The target was Endonuclease V from Bacillota.

Target sequence: MKGITAACFDVYYHEDYAKSCCVVFKKEEGEGVLSDYSVIVREVEEYIPGQFYKRELPCILNVFNKVKEDVDLLITDSFVWLNNGKKGLGAHLYKALNYKIPVIGVAKTHFKDAENYEEVYRGESHSPLYVSSVGIDLKTASEFIKNLDGENRIPWVLKLVDKLSRQ

Starting nanobody, numbered sequentially along the chain: QVQLQESGGGLVQPGGSLRLSCAASGLTSDDDPMSWYRQAPGKERELVATTDSSGIFTQYADSVKGRFTISRDNAKNTVSLQMNSLKPEDTAVYYCNLKDAESDEQVDYWGQGTQVTVSS

Structure prediction before any mutation:
Amino acid sequence: MKGITAACFDVYYHEDYAKSCCVVFKKEEGEGVLSDYSVIVREVEEYIPGQFYKRELPCILNVFNKVKEDVDLLITDSFVWLNNGKKGLGAHLYKALNYKIPVIGVAKTHFKDAENYEEVYRGESHSPLYVSSVGIDLKTASEFIKNLDGENRIPWVLKLVDKLSRQ
Amino acid sequence: QVQLQESGGGLVQPGGSLRLSCAASGLTSDDDPMSWYRQAPGKERELVATTDSSGIFTQYADSVKGRFTISRDNAKNTVSLQMNSLKPEDTAVYYCNLKDAESDEQVDYWGQGTQVTVSS
């Protein structure tokens, strides 16, 4: 998957707003950040257990709407699939963008109601990343995440977008 | 069953404006994205604009960026296309589209189309 332009997202929730961030990077021999984007979302949906995508999806859509690059791949801090074939955040994002851009979900913590994911180990960590996908083969998605730059469990671009959302 | 009905086409001079509307009925989901396509005589149908169910995300063909605006009114189940600064190249039949990517059949739904003609 060299030459891929990817966008990764993270959202941080404050008391009265959310900060939604996107880092656009290109995967060639190494990785280089092309751009980053941030938006403040003030009318954040209430959290609904079992429907947390209703809170986060609008935040991701708001920041992605600012992205000017032609993006080939999206990465979210989430599961794409939930139990019984239900859509997770990643599958909802894929649908919202009219099924045009593959989505990889990279969750850092196990979730008992998630399914159709692979465990990906990076660095010397004994804890995996939980990788899921839609619009791209799961083995291909897992290999892409495994080969992202960084010596630790979490790829550096995912650390970057998390850091930006918290600032 | 899903039905899409376009309206708002017509004849307009270069530089003019039109607003297209698409009424949707028979929807089984409240989260479907909707799109406008167009087809000029002898050409393939091309995407013009798309928006997600919330109306937050929008995407446009390069040829219409800055001139066209897609919007939707979920209370009325309509999606609209405001077309400003129209050019002769915009002459086409405009179609409303909804993809059914979740069923086993995976078929698209299309309206019958509305003609837009930009001529002096």
């Amino acid at each position: 998957m060299k030459g891929i332009t990817a966008a990764c997202f993270d959202v941080y929730y404050h008391e009265d707003y959310a900060k939604s961030c996107c880092v656009v990077f290109k995967k060639e021999e190494g990785e280089g950040v092309l751009s980053d984007y941030s938006v403040i979302v003030r009318e954040v949906e209430e959290y609904i257990p079992g429907q947390f995508y209703k809170r986060e999806l609008p935040c991701i859509l708001n920041v992605f709407n600012k992205v000017k690059e032609d993006v080939d791949l999206l990465i979210t801090d989430s599961f794409v699939w939930l139990n019984n074939g239900k859509k997770g955040l990643g599958a909802h994002l894929y649908k919202a963008l009219n099924y045009k851009i593959p989505v990889i979900g990279v969750a850092k913590t196990h979730f008992k109601d998630a399914e159709n994911y692979e465990e990906v180990y990076r660095g010397e960590s004994h804890s995996p990343l939980y990788v899921s996908s839609v619009g791209i083969d799961l083995k291909t998605a897992s290999e892409f995440i495994k080969n992202l730059d960084g010596e630790n469990r979490i790829p550096w671009v995912l650390k970057l977008v998390d850091k930006l959302s918290r600032q | 069953q899903v039905q899409l009905q376009e309206s708002g086409g017509g004849l307009v001079q270069p530089g003019g404006s039109l607003r297209l509307s698409c009424a949707a009925s028979g929807l089984t989901s409240d989260d479907d994205p909707m799109s406008w396509y167009r087809q000029a005589p002898g050409k393939e149908r091309e995407l013009v604009a798309t928006t997600d169910s919330s109306g937050i995300f929008t995407q446009y063909a390069d040829s219409v960026k800055g001139r066209f605006t897609i919007s939707r009114d979920n209370a009325k189940n309509t999606v609209s296309l405001q077309m400003n600064s129209l050019k002769p190249e915009d002459t086409a039949v405009y179609y409303c589209n909804l993809k059914d990517a979740e069923s086993d059949e995976q078929v698209d739904y299309w309206g019958q189309g509305t003609q837009v003609t930009v001529s002096s």

All structures and outcomes described here were computed, and none was confirmed by experiment.

## Round 1: S53Y

S53Y replaced a CDR2 serine that had no consistent contact with the target. Predicted binding was about the same as for the starting design, which remained the reference for the next edit. The tyrosine lay against target Leu57 and Ala96, and binder Glu102 gained a hydrogen bond to target Tyr99. These added contacts brought no evident benefit.

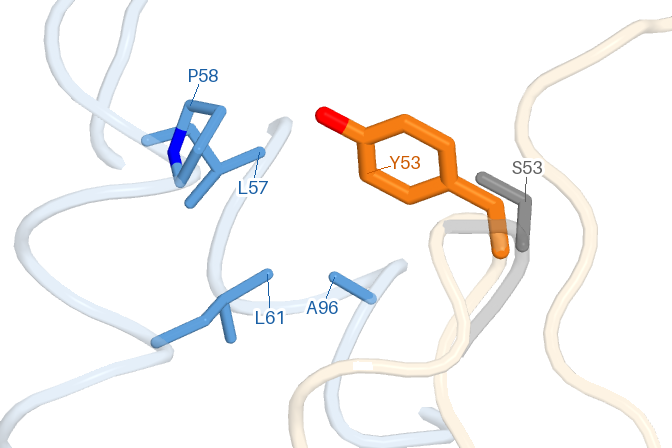
S53Y near target Leu57, Pro58, Leu61 and Ala96, with the old side chain in gray, the new one in orange and target residues in blue. Throughout, dashed lines are the polar contacts of just the one model drawn; some don't hold up in repeat predictions, and the text doesn't count them.

## Round 2: D31Y

Binder Asp31 in CDR1 rested against Lys95, on a target helix, and formed a salt bridge with it. D31Y made predicted binding much weaker, and the complex could not be modelled reliably. Tyrosine is bulky and uncharged, so the loss of a compact charge partner for the lysine was a likely cause.

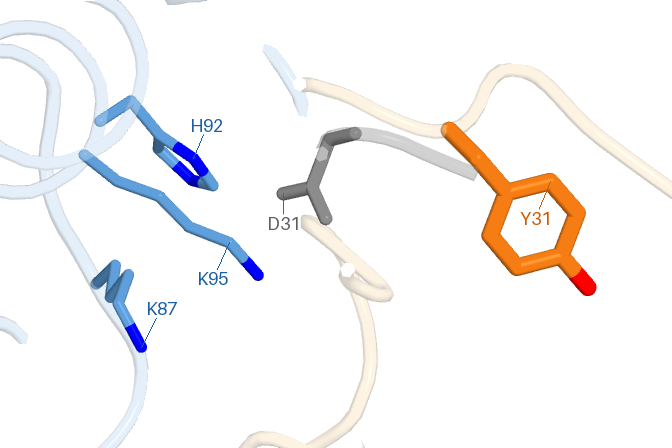
D31Y with target Lys87, His92 and Lys95.

## Round 3: Q106I

Q106I changed a CDR3 glutamine that made no lasting contact with the target. Predicted binding became stronger, and this design became the reference. Ile106 packed against Tyr99 in a target loop, while binder Glu102 lost its salt bridges to target Lys87 and Lys95. A nonpolar side chain against the aromatic ring apparently outweighed those losses.

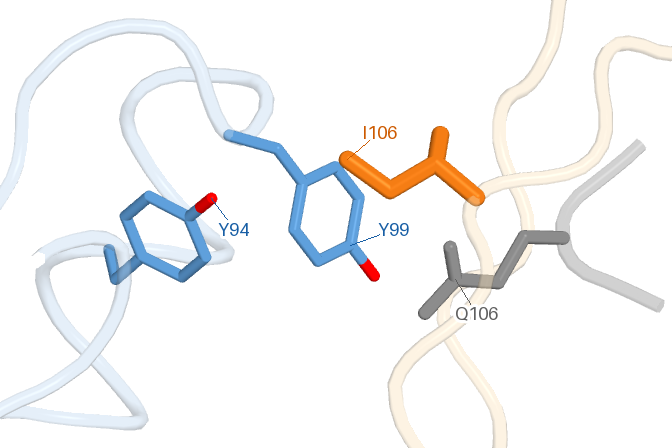
Q106I near target Tyr94 and Tyr99, with the earlier binder superimposed on the new pose.

## Round 4: P33A/S35E/D52E

P33A/S35E/D52E altered two CDR1 residues and one in CDR2. Pro33 had touched target Lys95 and Asn98, Ser35 had hydrogen-bonded to Asn98, and Asp52 had rested on Ala96. The variant had far weaker predicted binding and no dependable pose. Losing the proline ring or crowding the site with two longer acidic side chains could have been responsible, but the effects were not separable.

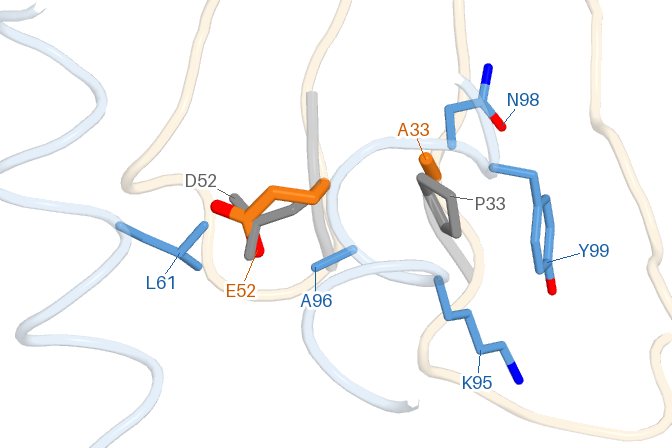
P33A and D52E with target Leu61, Lys95, Ala96, Asn98 and Tyr99.

## Round 5: D31A/D52G/A101W

In the reference, binder Asp31 paired with target Lys95, Asp52 touched Ala96, and Ala101 in CDR3 touched Tyr99. With D31A/D52G/A101W, predicted binding was much weaker.

Trp101 reached target Trp81, Lys87, Ala91, Tyr94, Lys95, Tyr99 and Val134. However, Ala31 and Gly52 made no stable contacts, and the hydrogen bonds from binder Ser35 to Asn98 and from the Thr58 backbone to Asn65 disappeared. The broad tryptophan contact either failed to compensate or itself disturbed the fit.

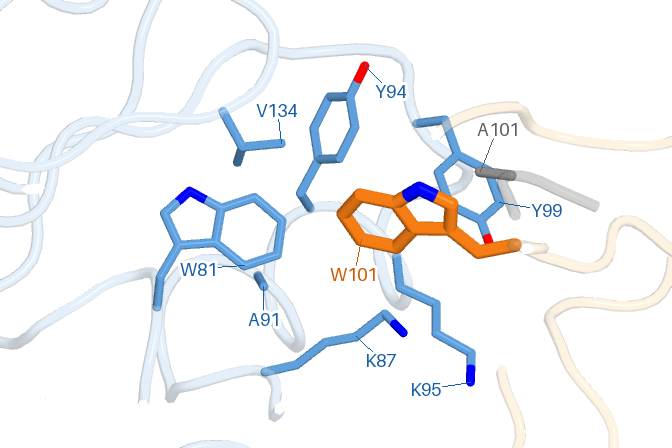
A101W among target Trp81, Lys87, Ala91, Tyr94, Lys95, Tyr99 and Val134.

## Round 6: P33T/F57L/I106V

P33T/F57L/I106V touched each of the CDRs. Binder Pro33 had contacted target Lys95 and Asn98, Phe57 had lain against Leu61, Phe64, Asn65 and Leu97, and Ile106 had met Tyr99. A large drop in predicted binding strength followed, and the binder's placement became uncertain. Each edit reduced nonpolar surface or made it more polar, which may have loosened the packing, although none was tested alone.

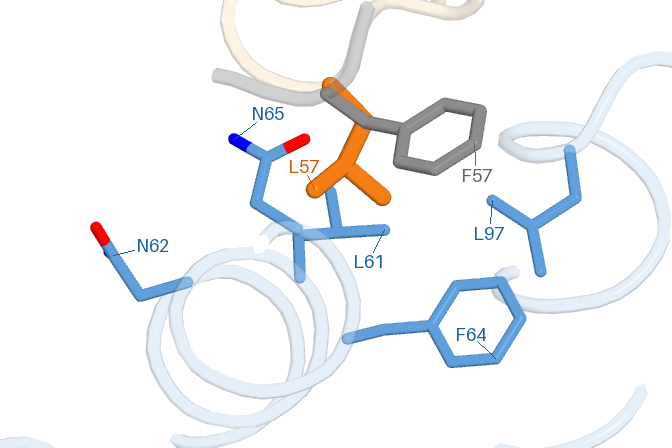
F57L near target Leu61, Phe64, Asn65 and Leu97, with the variant superimposed on the earlier pose.

## Round 7: D32N

Binder Asp32 in CDR1 also formed a salt bridge with target Lys95. D32N, which kept the size of the side chain but removed its charge, left predicted binding far weaker. The asparagine only grazed Lys95, and the binder shifted on the target. Because the two residues are so similar in shape, the negative charge appeared to be what mattered.

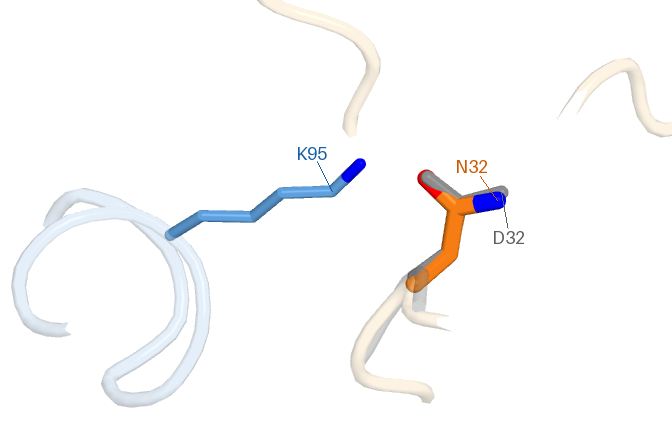
D32N beside target Lys95.

## Round 8: D31E

D31E lengthened the CDR1 aspartate that paired with target Lys95 by one methylene group. Predicted binding was weaker. Instead of engaging the lysine, Glu31 packed against and hydrogen-bonded to the target's Tyr53, while binder Pro33 gained contact with target Tyr99. Charge alone seemed insufficient here, with the shorter aspartate better placed to meet Lys95.

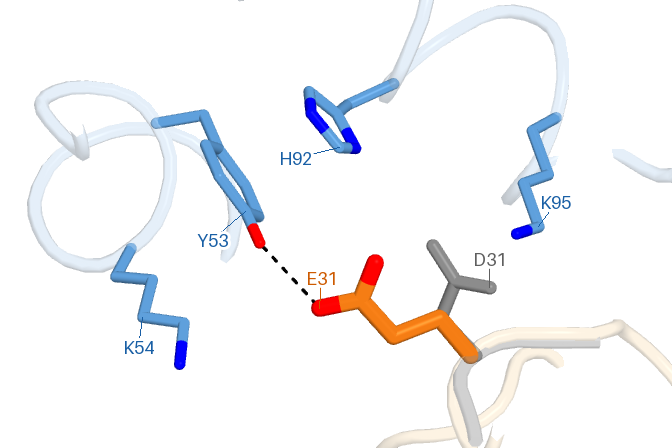
D31E with target Tyr53, Lys54, His92 and Lys95.

## Round 9: D31G

D31G removed the side chain through which binder Asp31 packed and paired with target Lys95. This gave much weaker predicted binding, with no trustworthy model of the complex. Since glycine fared badly as tyrosine had, bulk alone could not explain the position's sensitivity. The missing salt bridge was the likelier common cause, perhaps compounded here by a more flexible loop.

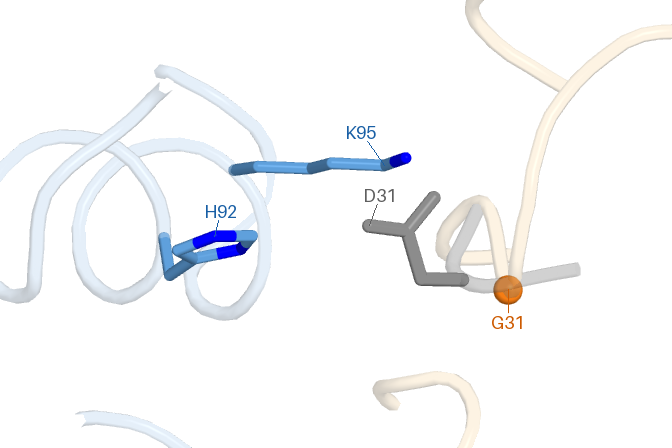
D31G near target His92 and Lys95.

## Round 10: D52A/I56T/T58L

D52A/I56T/T58L was confined to CDR2. Asp52 had touched target Ala96, Ile56 had packed against Pro58, Leu61 and Asn62 on a target helix, and the backbones of Ile56 and Thr58 had hydrogen-bonded to Asn65. Predicted binding was far weaker, and no clear binding mode emerged. A smaller, polar threonine would probably cover the proline and leucine less well, but the other edits could also have contributed.

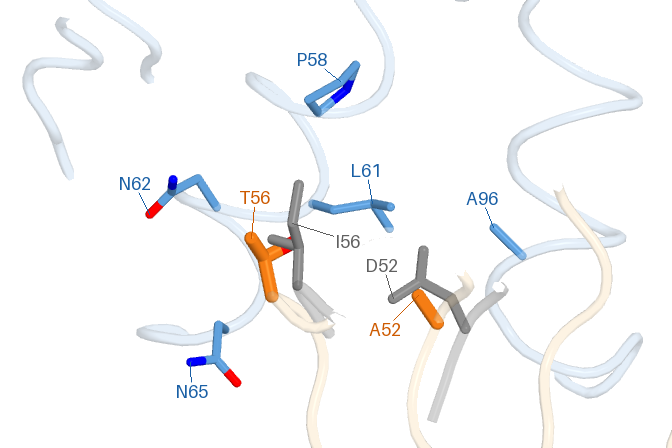
I56T and D52A with target Pro58, Leu61, Asn62, Asn65 and Ala96.

## Round 11: T58I

Binder Thr58 in CDR2 hydrogen-bonded to target Asn65 through its backbone. T58I weakened predicted binding. The isoleucine made only marginal contact with Asn65, and the hydrogen bond was gone. Although isoleucine has the same backbone groups, its larger, nonpolar side chain may have moved them out of position.

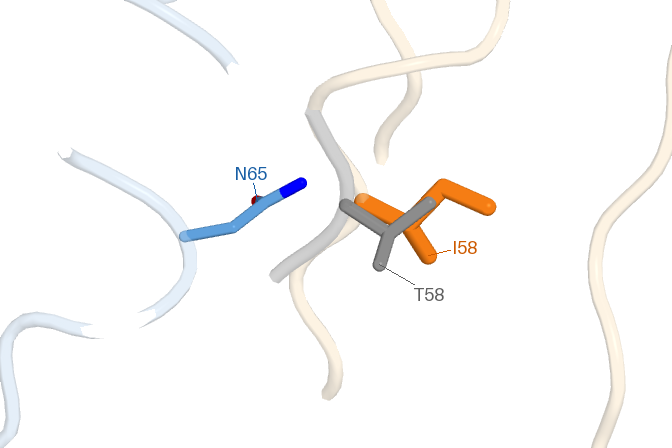
T58I beside target Asn65.

## Round 12: D52S

D52S shortened and neutralized the CDR2 aspartate that rested on target Ala96. The result was weaker predicted binding. Ser52 merely brushed target Leu61 and Ala96, and a new hydrogen bond from binder Ser29 to target Lys95 did not make up the difference. Asp52 had no salt bridge to lose, so its value may have lain in its fit or in shaping the loop.

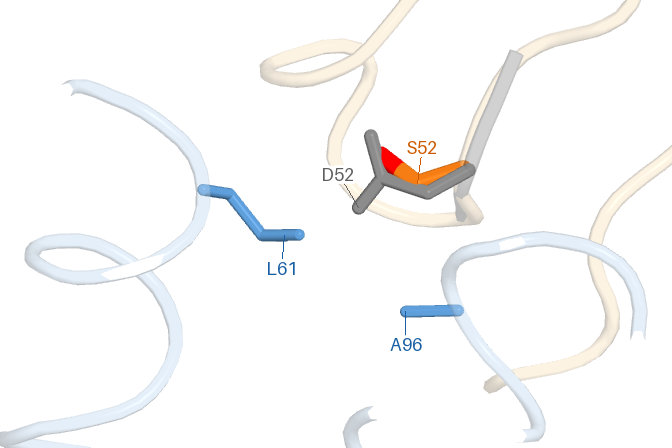
D52S near target Leu61 and Ala96.

## Round 13: D31G/S35A/D52S

D31G/S35A/D52S removed the binder side chains that met target Lys95, Asn98 and Ala96, respectively. Predicted binding was much weaker, and the model could not place the binder with confidence. D31G had caused a large loss by itself and D52S a more moderate one, so the result revealed little about S35A.

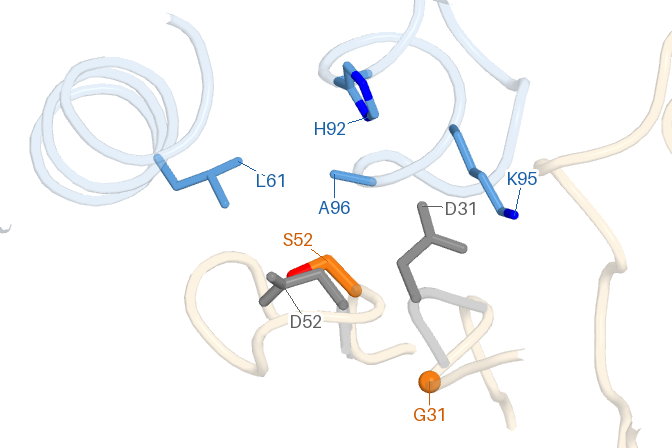
D31G and D52S near target Leu61, His92, Lys95 and Ala96, with the variant superimposed on the earlier pose.

## Round 14: P33D

Binder Pro33 in CDR1 sat against target Lys95 and Asn98. P33D added an acidic residue next to Asp31 and Asp32, and predicted binding became far weaker, with the pose unresolved. Being near a lysine was evidently not enough to favor a negative charge. Every variant lacking Pro33 had fared poorly, suggesting that its ring supplied packing or held the loop in shape.

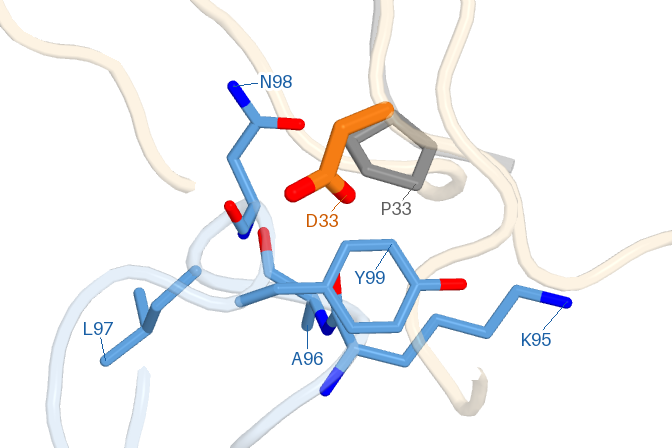
P33D near target Lys95, Ala96, Asn98 and Tyr99, with the variant superimposed on the earlier pose.

## Round 15: D31W/D32K/D52K

D31W/D32K/D52K replaced both CDR1 partners of target Lys95 and the CDR2 aspartate on target Ala96. Much weaker predicted binding resulted, without a credible pose. The edits eliminated the CDR1 salt bridges and introduced positive charge that probably repelled Lys95. This agreed with the single edits at these positions, though each edit's share remained unknown.

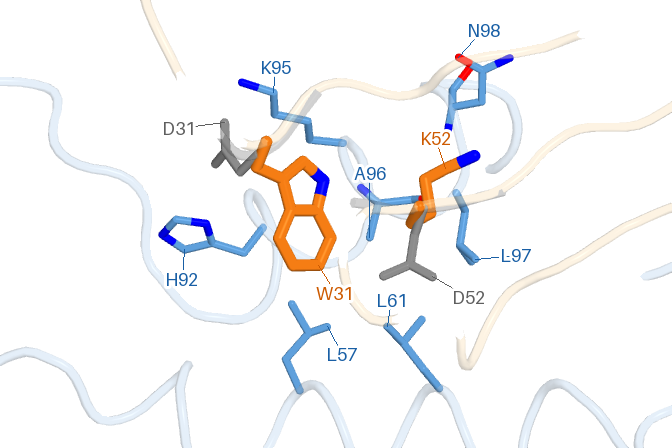
D31W and D52K near target Leu61, His92, Lys95 and Ala96, with the variant superimposed on the earlier pose.

## Round 16: A101D

Binder Ala101 in CDR3 touched target Tyr99. A101D produced stronger predicted binding and was carried forward, with Q106I, as the new reference.

Asp101 formed salt bridges with target Lys87 and Lys95, packed against Lys95 and Tyr99, and hydrogen-bonded to Tyr99. Binder Pro33 also gained contact with that tyrosine. A short carboxylate appeared well suited to this basic, polar site, and it engaged the same lysines that Glu102 had released in round 3.

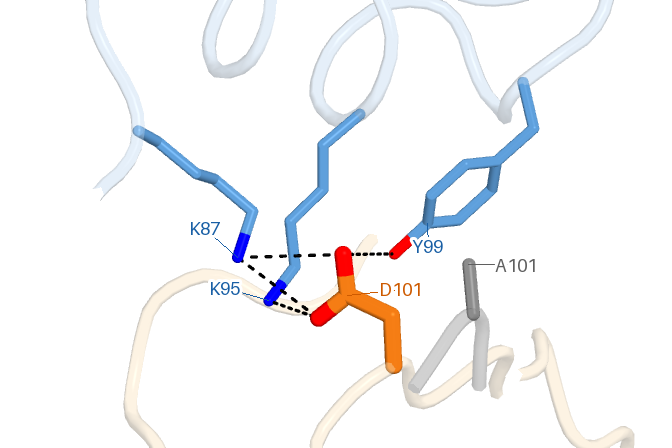
A101D with target Lys87, Lys95 and Tyr99.

## Round 17: S53Y/S54R/F57W

S53Y/S54R/F57W enlarged three CDR2 side chains. Ser53 had no regular target contact, Ser54 lightly touched target Leu61, and Phe57 packed against Leu61, Phe64 and Leu97. Predicted binding was stronger, and all three edits entered the reference.

Binder Tyr53 met target Leu57 and Ala96, Arg54 formed a salt bridge with Glu45 in a target loop, and Trp57 lay against Phe64, Asn65 and Leu97. Binder Pro33 lost its contact with target Tyr99. S53Y had made no clear difference in round 1, which pointed tentatively to the new charge pair or the larger ring, but neither was isolated.

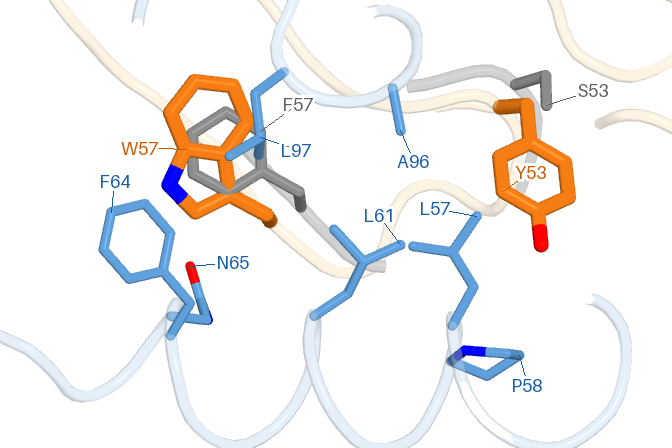
F57W and S53Y with target Leu57, Leu61, Phe64, Asn65, Ala96 and Leu97.

## Round 18: W57F/D101L/I106R

W57F/D101L/I106R changed the CDR2 tryptophan on target Phe64, Asn65 and Leu97, the CDR3 aspartate bound to Lys87, Lys95 and Tyr99, and the isoleucine on Tyr99. Predicted binding was far weaker, and the modelled arrangement was unreliable. Earlier references had tolerated Phe57, so the CDR3 edits were the likelier causes. Leucine could not form salt bridges, and arginine replaced a nonpolar contact with positive charge near a basic patch.

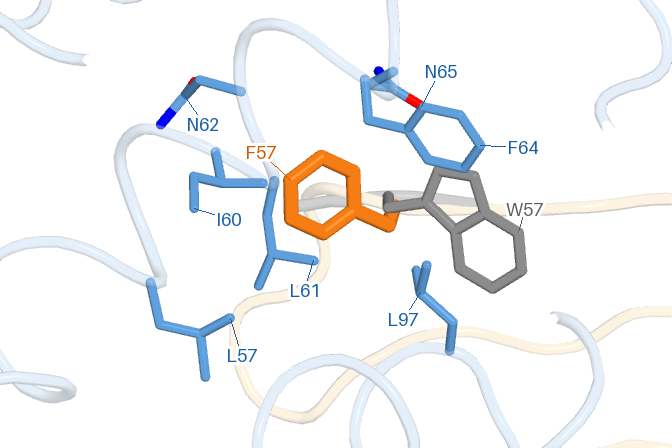
W57F near target Leu61, Phe64, Asn65 and Leu97, with the variant superimposed on the earlier pose.

## The resulting design

The best design came from round 17 and carried S53Y/S54R/F57W/A101D/Q106I. Its predicted binding was far stronger than that of the starting nanobody, and its interface was modelled with confidence.

Final sequence: QVQLQESGGGLVQPGGSLRLSCAASGLTSDDDPMSWYRQAPGKERELVATTDYRGIWTQYADSVKGRFTISRDNAKNTVSLQMNSLKPEDTAVYYCNLKDDESDEIVDYWGQGTQVTVSS

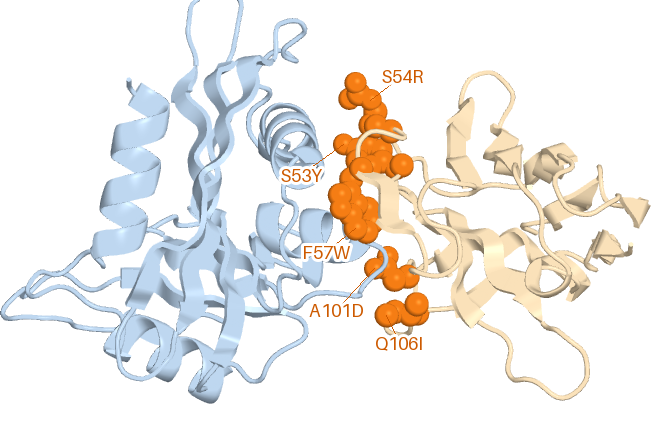
The final complex, with the target in pale blue, the binder in pale orange and side chains that differ from the start as orange spheres.

## What the predictions favored

The predictions favored short acidic side chains around target Lys95, supplied by binder Asp31, Asp32 and Asp101, with Asp101 also reaching Lys87 and Tyr99. They favored proline at binder position 33 and nonpolar isoleucine at position 106, against target Tyr99.

In CDR2, the best design placed Ile56 and an aromatic residue at position 57 across the largely hydrophobic surface of target Pro58, Leu61, Phe64 and Leu97. Asp52 fitted against Ala96, and the backbones of Ile56 and Thr58 bonded to Asn65. Arg54 opposite target Glu45 and tryptophan at position 57 were supported only as part of a combined change.

The predictions disfavored neutralizing Asp31 or Asp32, lengthening Asp31, replacing Pro33, shrinking Asp52 and placing isoleucine at position 58. Added contacts, as with Tyr53 alone or Trp101 in combination, did not guarantee stronger predicted binding. Designs fared best when they added well-matched contacts while leaving the CDR1 salt bridges and the CDR2 backbone hydrogen bonds intact.